Q: The target is an EF-hand protein from Hexamita inflata.

Target sequence: MDRFRRIDQGGKNYIDANDLQVAFSTPASKYPIVGARMLLRLFADGSQMNFEQFVNMSKFIQQVLIAFKRHSPQGMQIAQFRAAIQELGIFIEEQTSISMYQLALDMNNNHFGLLEFQFVVVFLRLGEQLFNSWTGDGDGLLHIGYERMLCLLMWFM

Starting binder sequence: SAKELKKKLREKIKRMRKVVKYMSPKQRKIFNRMLDRMEKFLDRVDDDDDPEEIFDFMENQLEDAASELGFSDRIRDKFVDFVKNQFF

This is the structural model for those sequences.
């Protein structure tokens, strides 16, 4: 509750994208607003996150942090990135992993730290959710179309 | 500004052309045609034009490409809405 109240800058009893961007940004690195919007699409019903949805998002972010720390004690290159997303249950081809890693580098002045890793994991999770929802294939299988959809969605990041 | 958006989109077009190798030959043809139209449009846009013209053109190209790919109206609308909410 205290963290929810601190992130809710206006005391609105909900968290919006600007609140999330501020919460995840550091003095050295501004979290992309697109990334904050993707989190709302994953965990909120619209553009506003209530307390229960915030708790669910926080559990996910903790898993992301654990995976990042486990695989990046000396920094995260492509091999560590691939191992970390596999721990989170994300299985994509090597070239797709390279494309996602490069996307994050391009967005953040060739820096790949926790925030960049979080951004890419959020993107991949949202892509999986959208693919399953849009195709009507809810069995969790990642088919030939999923990675092609990811390539298309990268255009708009 | 329109100048900055054009630069960003040209870089994205170049990146997309590299990733289309993961698509089927039919999908690759459709996306490359879409990208060609986008590049030609950007060549015509002045640096001080309204960026909304660029966004509107891009949306129309996405709708056309999705329709050519055989997306149902439901899937096409969801895809276009997602792109608008993430990019704009």
């Amino acid at each position: 509750m205290d963290r929810f109240r601190r992130i809710d800058q206006g005391g609105k009893n909900y968290i919006d994208a600007n609140d999330l961007q501020v919460a995840f940004s550091t003095p050295a690195s501004k979290y992309p607003i697109v990334g904050a919007r993707m989190l709302l699409r994953l965990f909120a019903d619209g553009s506003q996150m209530n307390f229960e949805q915030f708790v669910n998002m926080s559990k996910f972010i903790q898993q992301v942090l654990i995976a990042f720390k486990r695989h990046s004690p000396q920094g995260m290159q492509i091999a560590q990135f691939r191992a970390a997303i596999q721990e989170l249950g994300i299985f994509i081809e090597e070239q797709t992993s390279i494309s996602m890693y490069q996307l994050a580098l391009d967005m953040n002045n060739n820096h790949f730290g926790l925030l960049e890793f979080q951004f890419v994991v959020v993107f991949l999770r949202l892509g999986e959710q959208l693919f399953n929802s849009w195709t009507g294939d809810g069995d969790g299988l990642l088919h030939i179309g999923y990675e092609r959809m990811l390539c298309l969605l990268m255009w708009f990041m | 500004s329109a100048k900055e958006l054009k630069k960003k989109l040209r870089e994205k077009i170049k990146r997309m052309r590299k990733v289309v190798k993961y698509m089927s030959p039919k999908q690759r043809k459709i996306f490359n045609r879409m990208l060609d139209r986008m590049e030609k449009f950007l060549d015509r846009v002045d640096d001080d034009d309204d960026p909304e013209e660029i966004f509107d053109f891009m949306e129309n190209q996405l709708e056309d490409a999705a329709s050519e790919l055989g997306f149902s109206d439901r899937i096409r609308d969801k895809f276009v809405d997602f792109v608008k909410n993430q990019f704009f």

A: Every structure and binding outcome here is a computed prediction, not a measurement.

Q: Determine whether binding rises after editing the binder from A to S at position 65, L to D at 69 and F to W at 87.

A: Yes, predicted binding rises, making this variant the incumbent. The starting binder has no reliable placement on the target. Now W87 rests against target F156 and hydrogen-bonds to its backbone, D69 meets target R148, and S65 grazes target L152. The edits arrive together, so they share the credit.

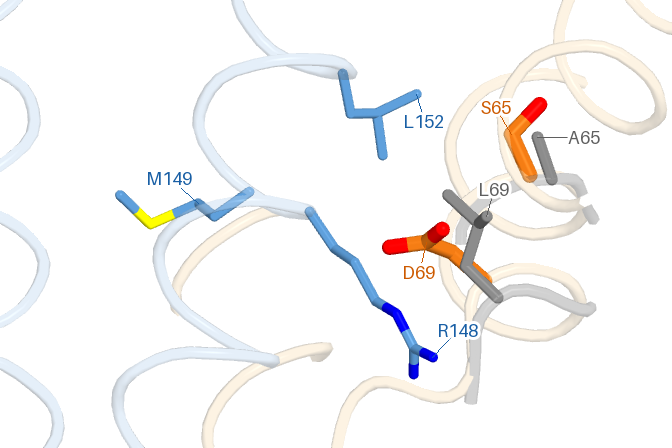
L to D at 69 and A to S at 65 near target R148, M149 and L152, with the old binder overlaid on the new pose, old side chains gray, new ones orange and target residues blue. Dashes in these pictures mark polar contacts in a single prediction; the text counts only contacts that most of the models share.

Q: Tell me what Q to M at position 86 does to affinity.

A: It raises predicted affinity and is kept. Glutamine hydrogen-bonds to target R41, whereas methionine lies against target R37, M38 and R41. A flexible, nonpolar side chain probably suits the target's methionine and the hydrocarbon stems of its arginines.

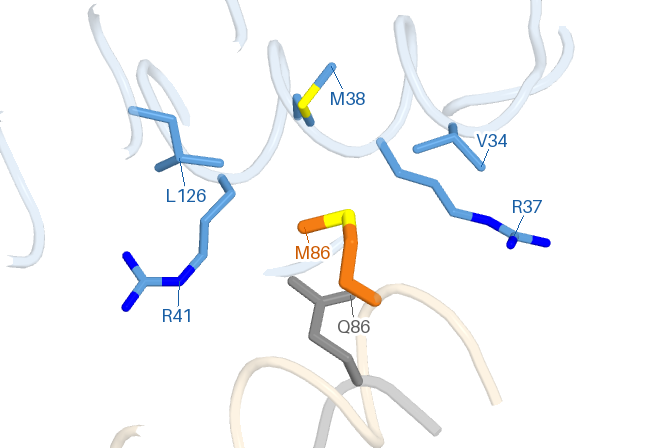
Q to M at 86 beside target R37, M38 and R41.

Q: Does the variant with S to P at position 24 retain, exceed or fall short of the incumbent's binding?

A: It exceeds it in the prediction and takes over. Serine only brushes target Q95, while proline sits against it and may stiffen this binder loop. Binder R15 and K18 also gain salt bridges to target D106.

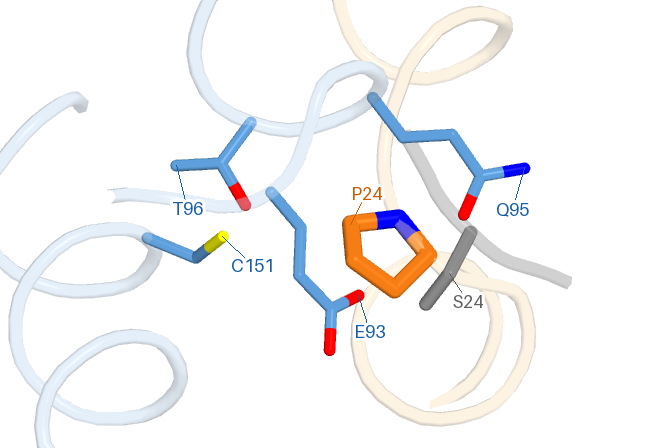
S to P at 24 near target Q95 and T96.

Q: Categorise K to R at position 12 with F to M at 79: affinity-enhancing, reducing or neutral.

A: Affinity-enhancing, as modelled, and both stay. Like lysine, R12 lies against target W155 and bonds to its backbone, though the bond to target M157 goes. M79 keeps target W134 and M149 but gives up L152 and L153. These losses don't explain the gain, although binder M58 newly reaches target W155 and F156.

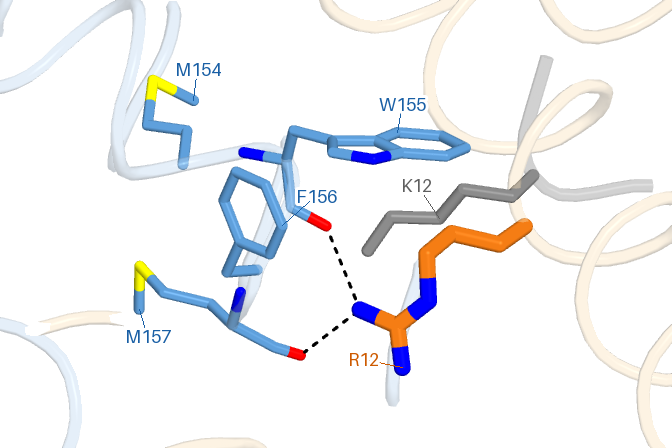
K to R at 12 beside target W155 and M157.

Q: Are P to K at position 24, Q to P at 27 and W to L at 87 expected to increase affinity?

A: No; a large decrease is expected, so the incumbent stands. In it, P24 touches target Q95, Q27 meets target R148 and C151, and W87 covers target F156. The variant has no dependable pose. Proline may disturb the binder's second helix, but no edit is isolated here.

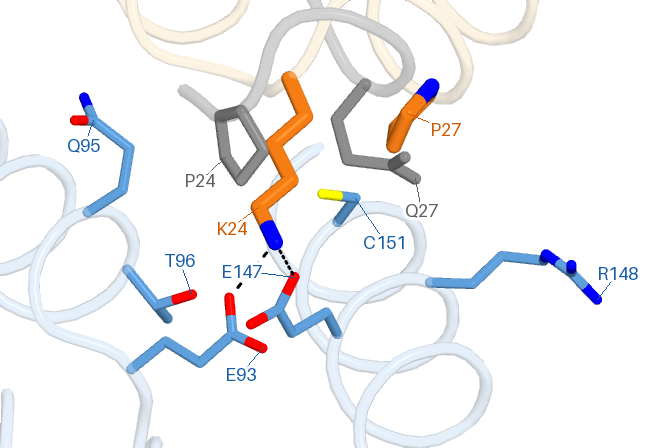
P to K at 24 and Q to P at 27 near target Q95, R148 and C151.

Q: Does binding rise after F to R at position 31 and I to F at 75?

A: Yes, it rises in the model, and both are carried forward. Position 31 trades target C151 and W155 for L152. On the binder's fourth helix, I75 reaches only target W134, whereas F75 also spans F131, T135 and M149. Binder R12 gains a salt bridge to target D106. Which edit matters is unresolved.

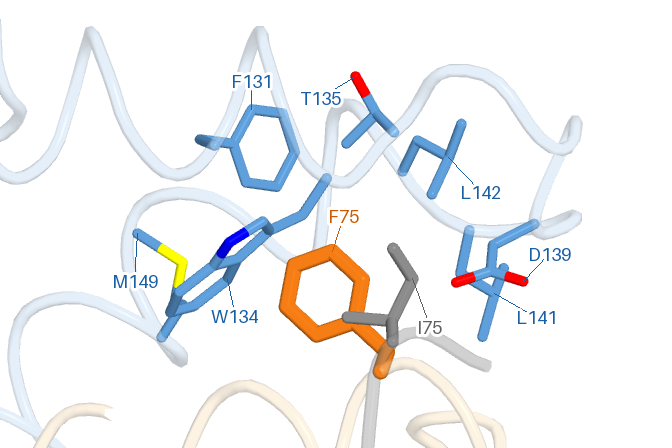
I to F at 75 among target F131, W134, T135 and M149.

Q: What do D to Y at position 69 and F to D at 88 do to affinity?

A: They lower predicted affinity and are dropped. Y69 lies more fully against target R148 and L152 than aspartate does. D88 makes a backbone hydrogen bond with target R37, which phenylalanine only skims. Binder R31 loses target L152, but the contacts offer no clear explanation.

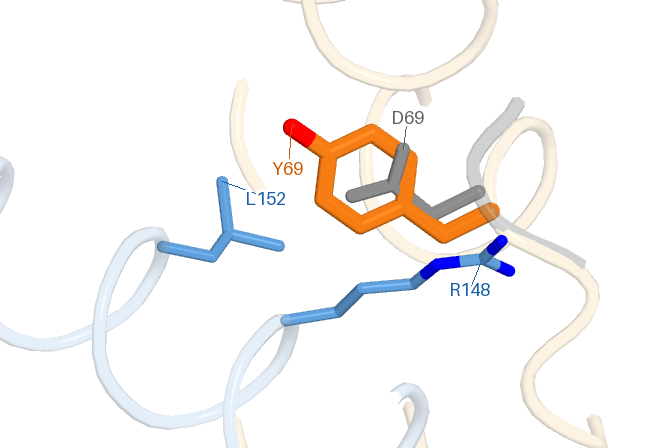
D to Y at 69 beside target R148 and L152.

Q: How does the variant with R to E at position 12, F to Y at 82 and F to N at 88 compare with the incumbent?

A: Its predicted binding falls far short, with no credible pose, and it is discarded. Glutamate puts a negative charge where R12 pairs with target D106. Tyrosine adds a hydroxyl where F82 nestles among target L126, L130, W134, L153 and M157. Either could be costly, while F88 has only a faint contact with target R37 to lose.

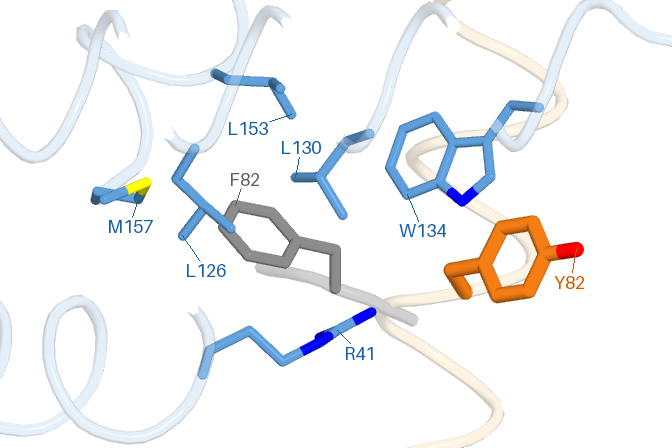
F to Y at 82, overlaid on the earlier pose, among target L126, L130, W134, L153 and M157.

Q: Categorise M to D at position 86.

A: Strongly affinity-reducing, by prediction, so methionine stays. Aspartate forms a salt bridge with target R41 but gives up packing against target R37, M38 and M157 and a backbone bond with R37. As with glutamine, a polar link to R41 seems a poor substitute for nonpolar contact.

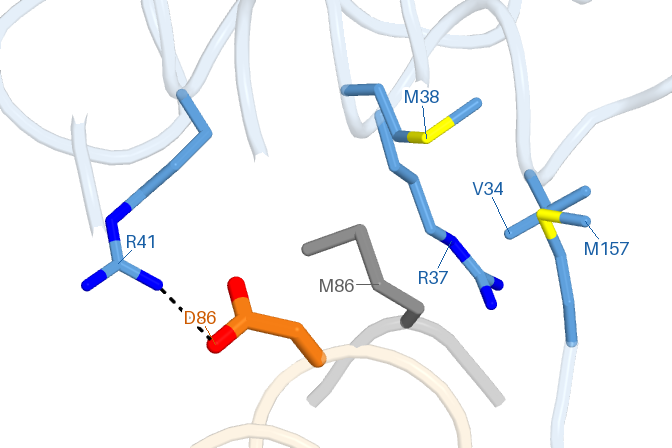
M to D at 86 near target R37, M38, R41 and M157.

Q: Is W to L at position 87, on its own, expected to increase affinity?

A: No; a decrease is expected, and tryptophan remains. W87 hydrogen-bonds to the backbone of target F156 and, through its own backbone, to target R37. Leucine loses both bonds and just brushes target V34, R37 and F156. The large ring and its NH donor probably matter.

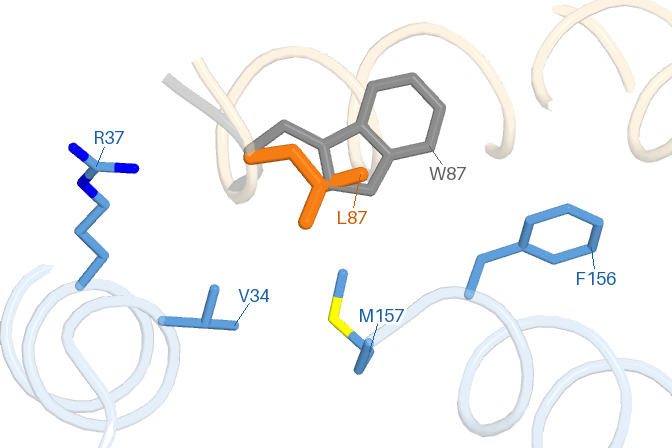
W to L at 87 near target V34, R37 and F156.

Q: Determine whether binding rises after M to F at position 34.

A: No, predicted binding falls sharply, and the edit is rejected. Methionine, on the binder's second helix, touches both target W155 and F156, while phenylalanine keeps only W155. Binder R12 also loses its salt bridge to target D106. A rigid ring may fit poorly where a flexible chain can adapt.

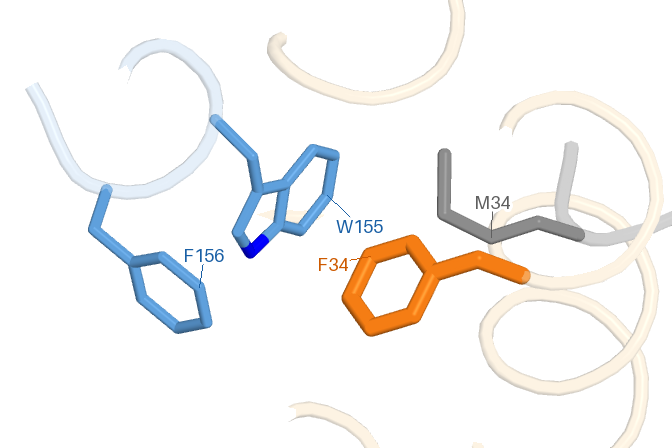
M to F at 34 beside target W155 and F156.

Q: Tell me what M to R at position 23 does to affinity.

A: It lowers computed affinity, leaving the incumbent in place. This loop methionine has no consistent target contact, whereas arginine reaches target Q95. The added contact doesn't account for the decline.

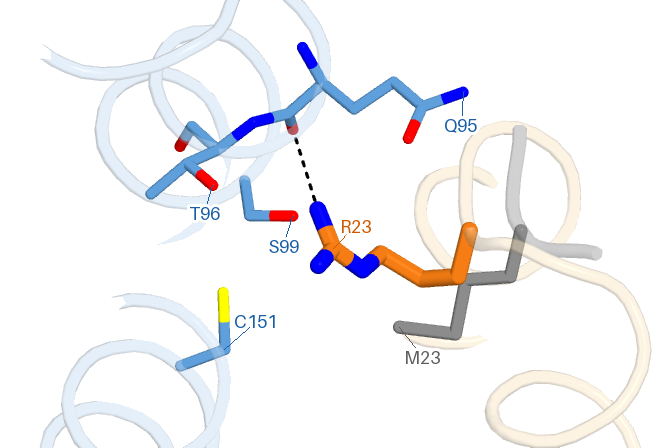
M to R at 23 near target Q95, S99 and C151.

Q: Does the variant with F to L at position 75 retain the incumbent's binding?

A: It roughly retains it in the model, and phenylalanine stays. Leucine keeps target W134 but loses F131, T135 and M149. Those extra contacts therefore seem dispensable, which cautions against crediting F75 alone for the earlier gain.

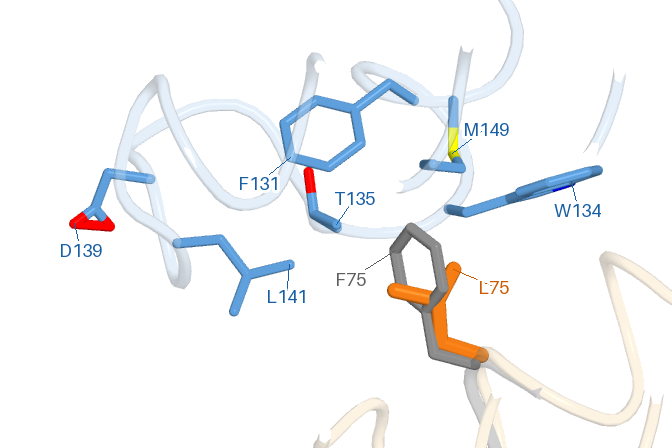
F to L at 75 among target F131, W134, T135 and M149.

Q: Categorise S to R at position 72 with F to G at 88.

A: Strongly affinity-reducing in the prediction, so neither is kept. In the incumbent, loop residue S72 hydrogen-bonds to target D139 and F88 grazes target R37. The variant has no trustworthy placement. Arginine may be too bulky for the loop, but its effect can't be separated from glycine's.

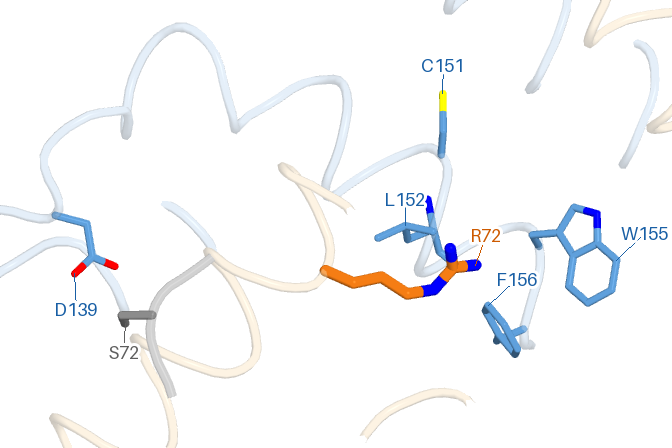
S to R at 72, overlaid on the earlier pose, with target D139, L152 and W155.

Q: Are M to I at position 23 and M to T at 38 expected to increase affinity?

A: No; a decrease is expected, and both methionines remain. I23 gains only a faint touch on target Q95. Binder M38 rests on target W155, which the shorter threonine scarcely reaches. That lost cover may contribute, though position 23 could also be responsible.

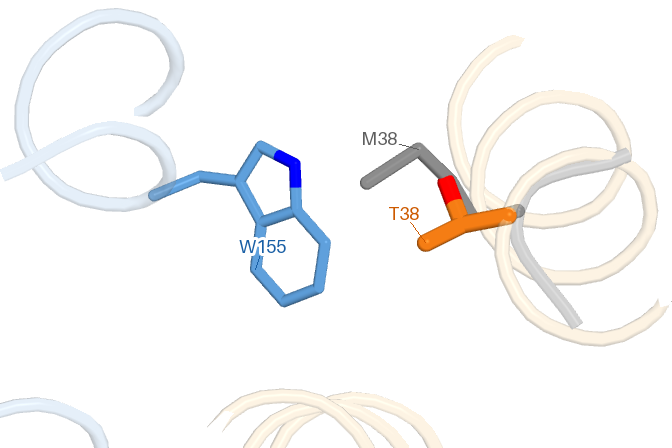
M to T at 38 beside target W155.

Q: Does binding rise after Q to D at position 27 and D to L at 69?

A: Yes, predicted binding rises, and this becomes the incumbent. Both old residues only skim target R148. Now D27 forms a salt bridge with it, while L69, the starting residue restored, lies against it and adds a backbone hydrogen bond. The pair plausibly suits both arginine's charged tip and its nonpolar stem.

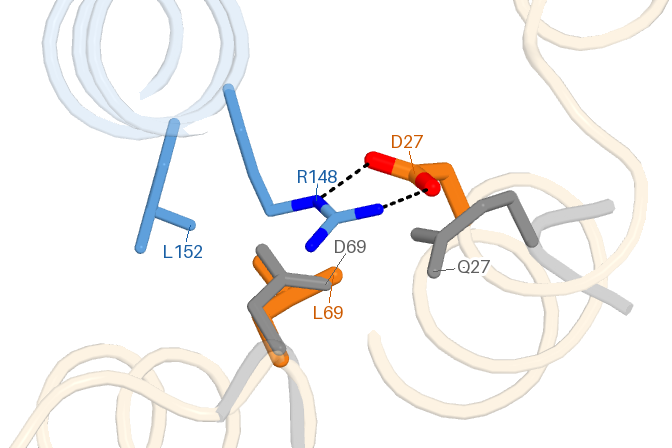
D to L at 69 and Q to D at 27 near target R148 and L152.

Q: What do R to P at position 12 and L to K at 62 do to affinity?

A: They greatly lower predicted affinity and are discarded. In the incumbent, R12 pairs with target D106 and bonds to the backbone of target L103, M154 and W155, while L62 rests on target L152 and F156. The variant has no reliable pose. Proline could kink the binder's first helix, and lysine brings charge to a greasy patch, so either may be responsible.

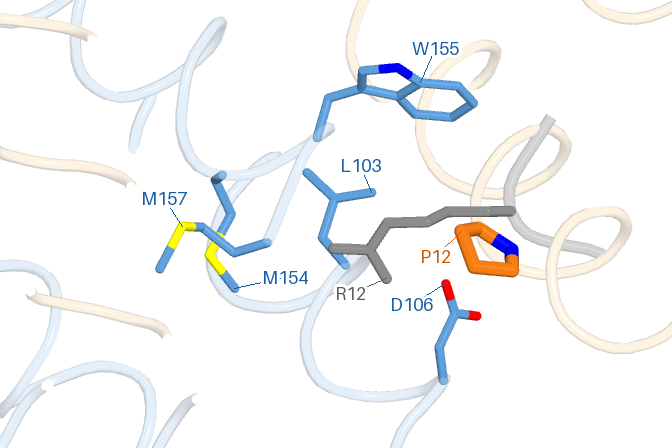
R to P at 12, overlaid on the earlier pose, near target L103, D106, M154 and W155.

Q: Which design is best overall?

A: The incumbent that gained D27 and regained L69. It has a confidently modelled interface and far better predicted binding than the start.

Its sequence is: SAKELKKKLRERIKRMRKVVKYMPPKDRKIRNRMLDRMEKFLDRVDDDDDPEEIFDFMENQLEDSASELGFSDRFRDKMVDFVKNMWF

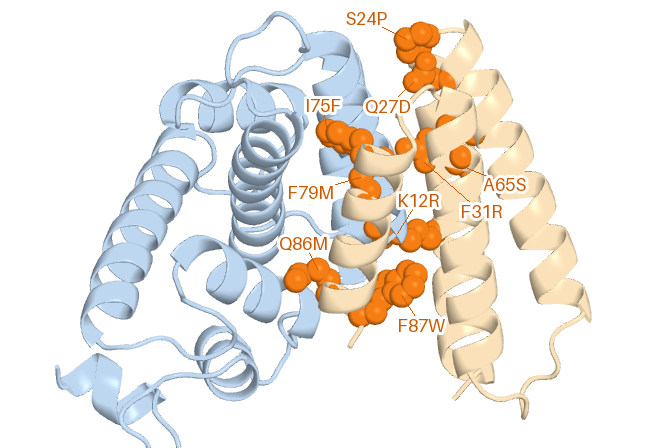
The final complex, target pale blue and binder pale orange, with side chains that differ from the start as orange spheres.

Q: What does this target want from a binder?

A: The predictions favor broad nonpolar cover of target W134, M149, L152, L153, W155 and F156, supplied by binder M16, M34, L35, M58, L62, M79 and F82. Single edits support flexible methionines at binder positions 34 and 86 and tryptophan at 87, while 75 accepts phenylalanine or leucine.

Around that core, they favor proline at binder loop position 24, arginines at 12 and 15 facing target D106, and aspartate at 27 with leucine at 69 around target R148. The charge pairings are less certain, since no single edit tests them.

They disfavor a rigid ring at binder position 34, arginine at 23, leucine at 87 and a polar or acidic residue at 86, even one that bonds to target R41. Helix prolines and polar groups in the nonpolar core also look risky, though that evidence comes from combined edits.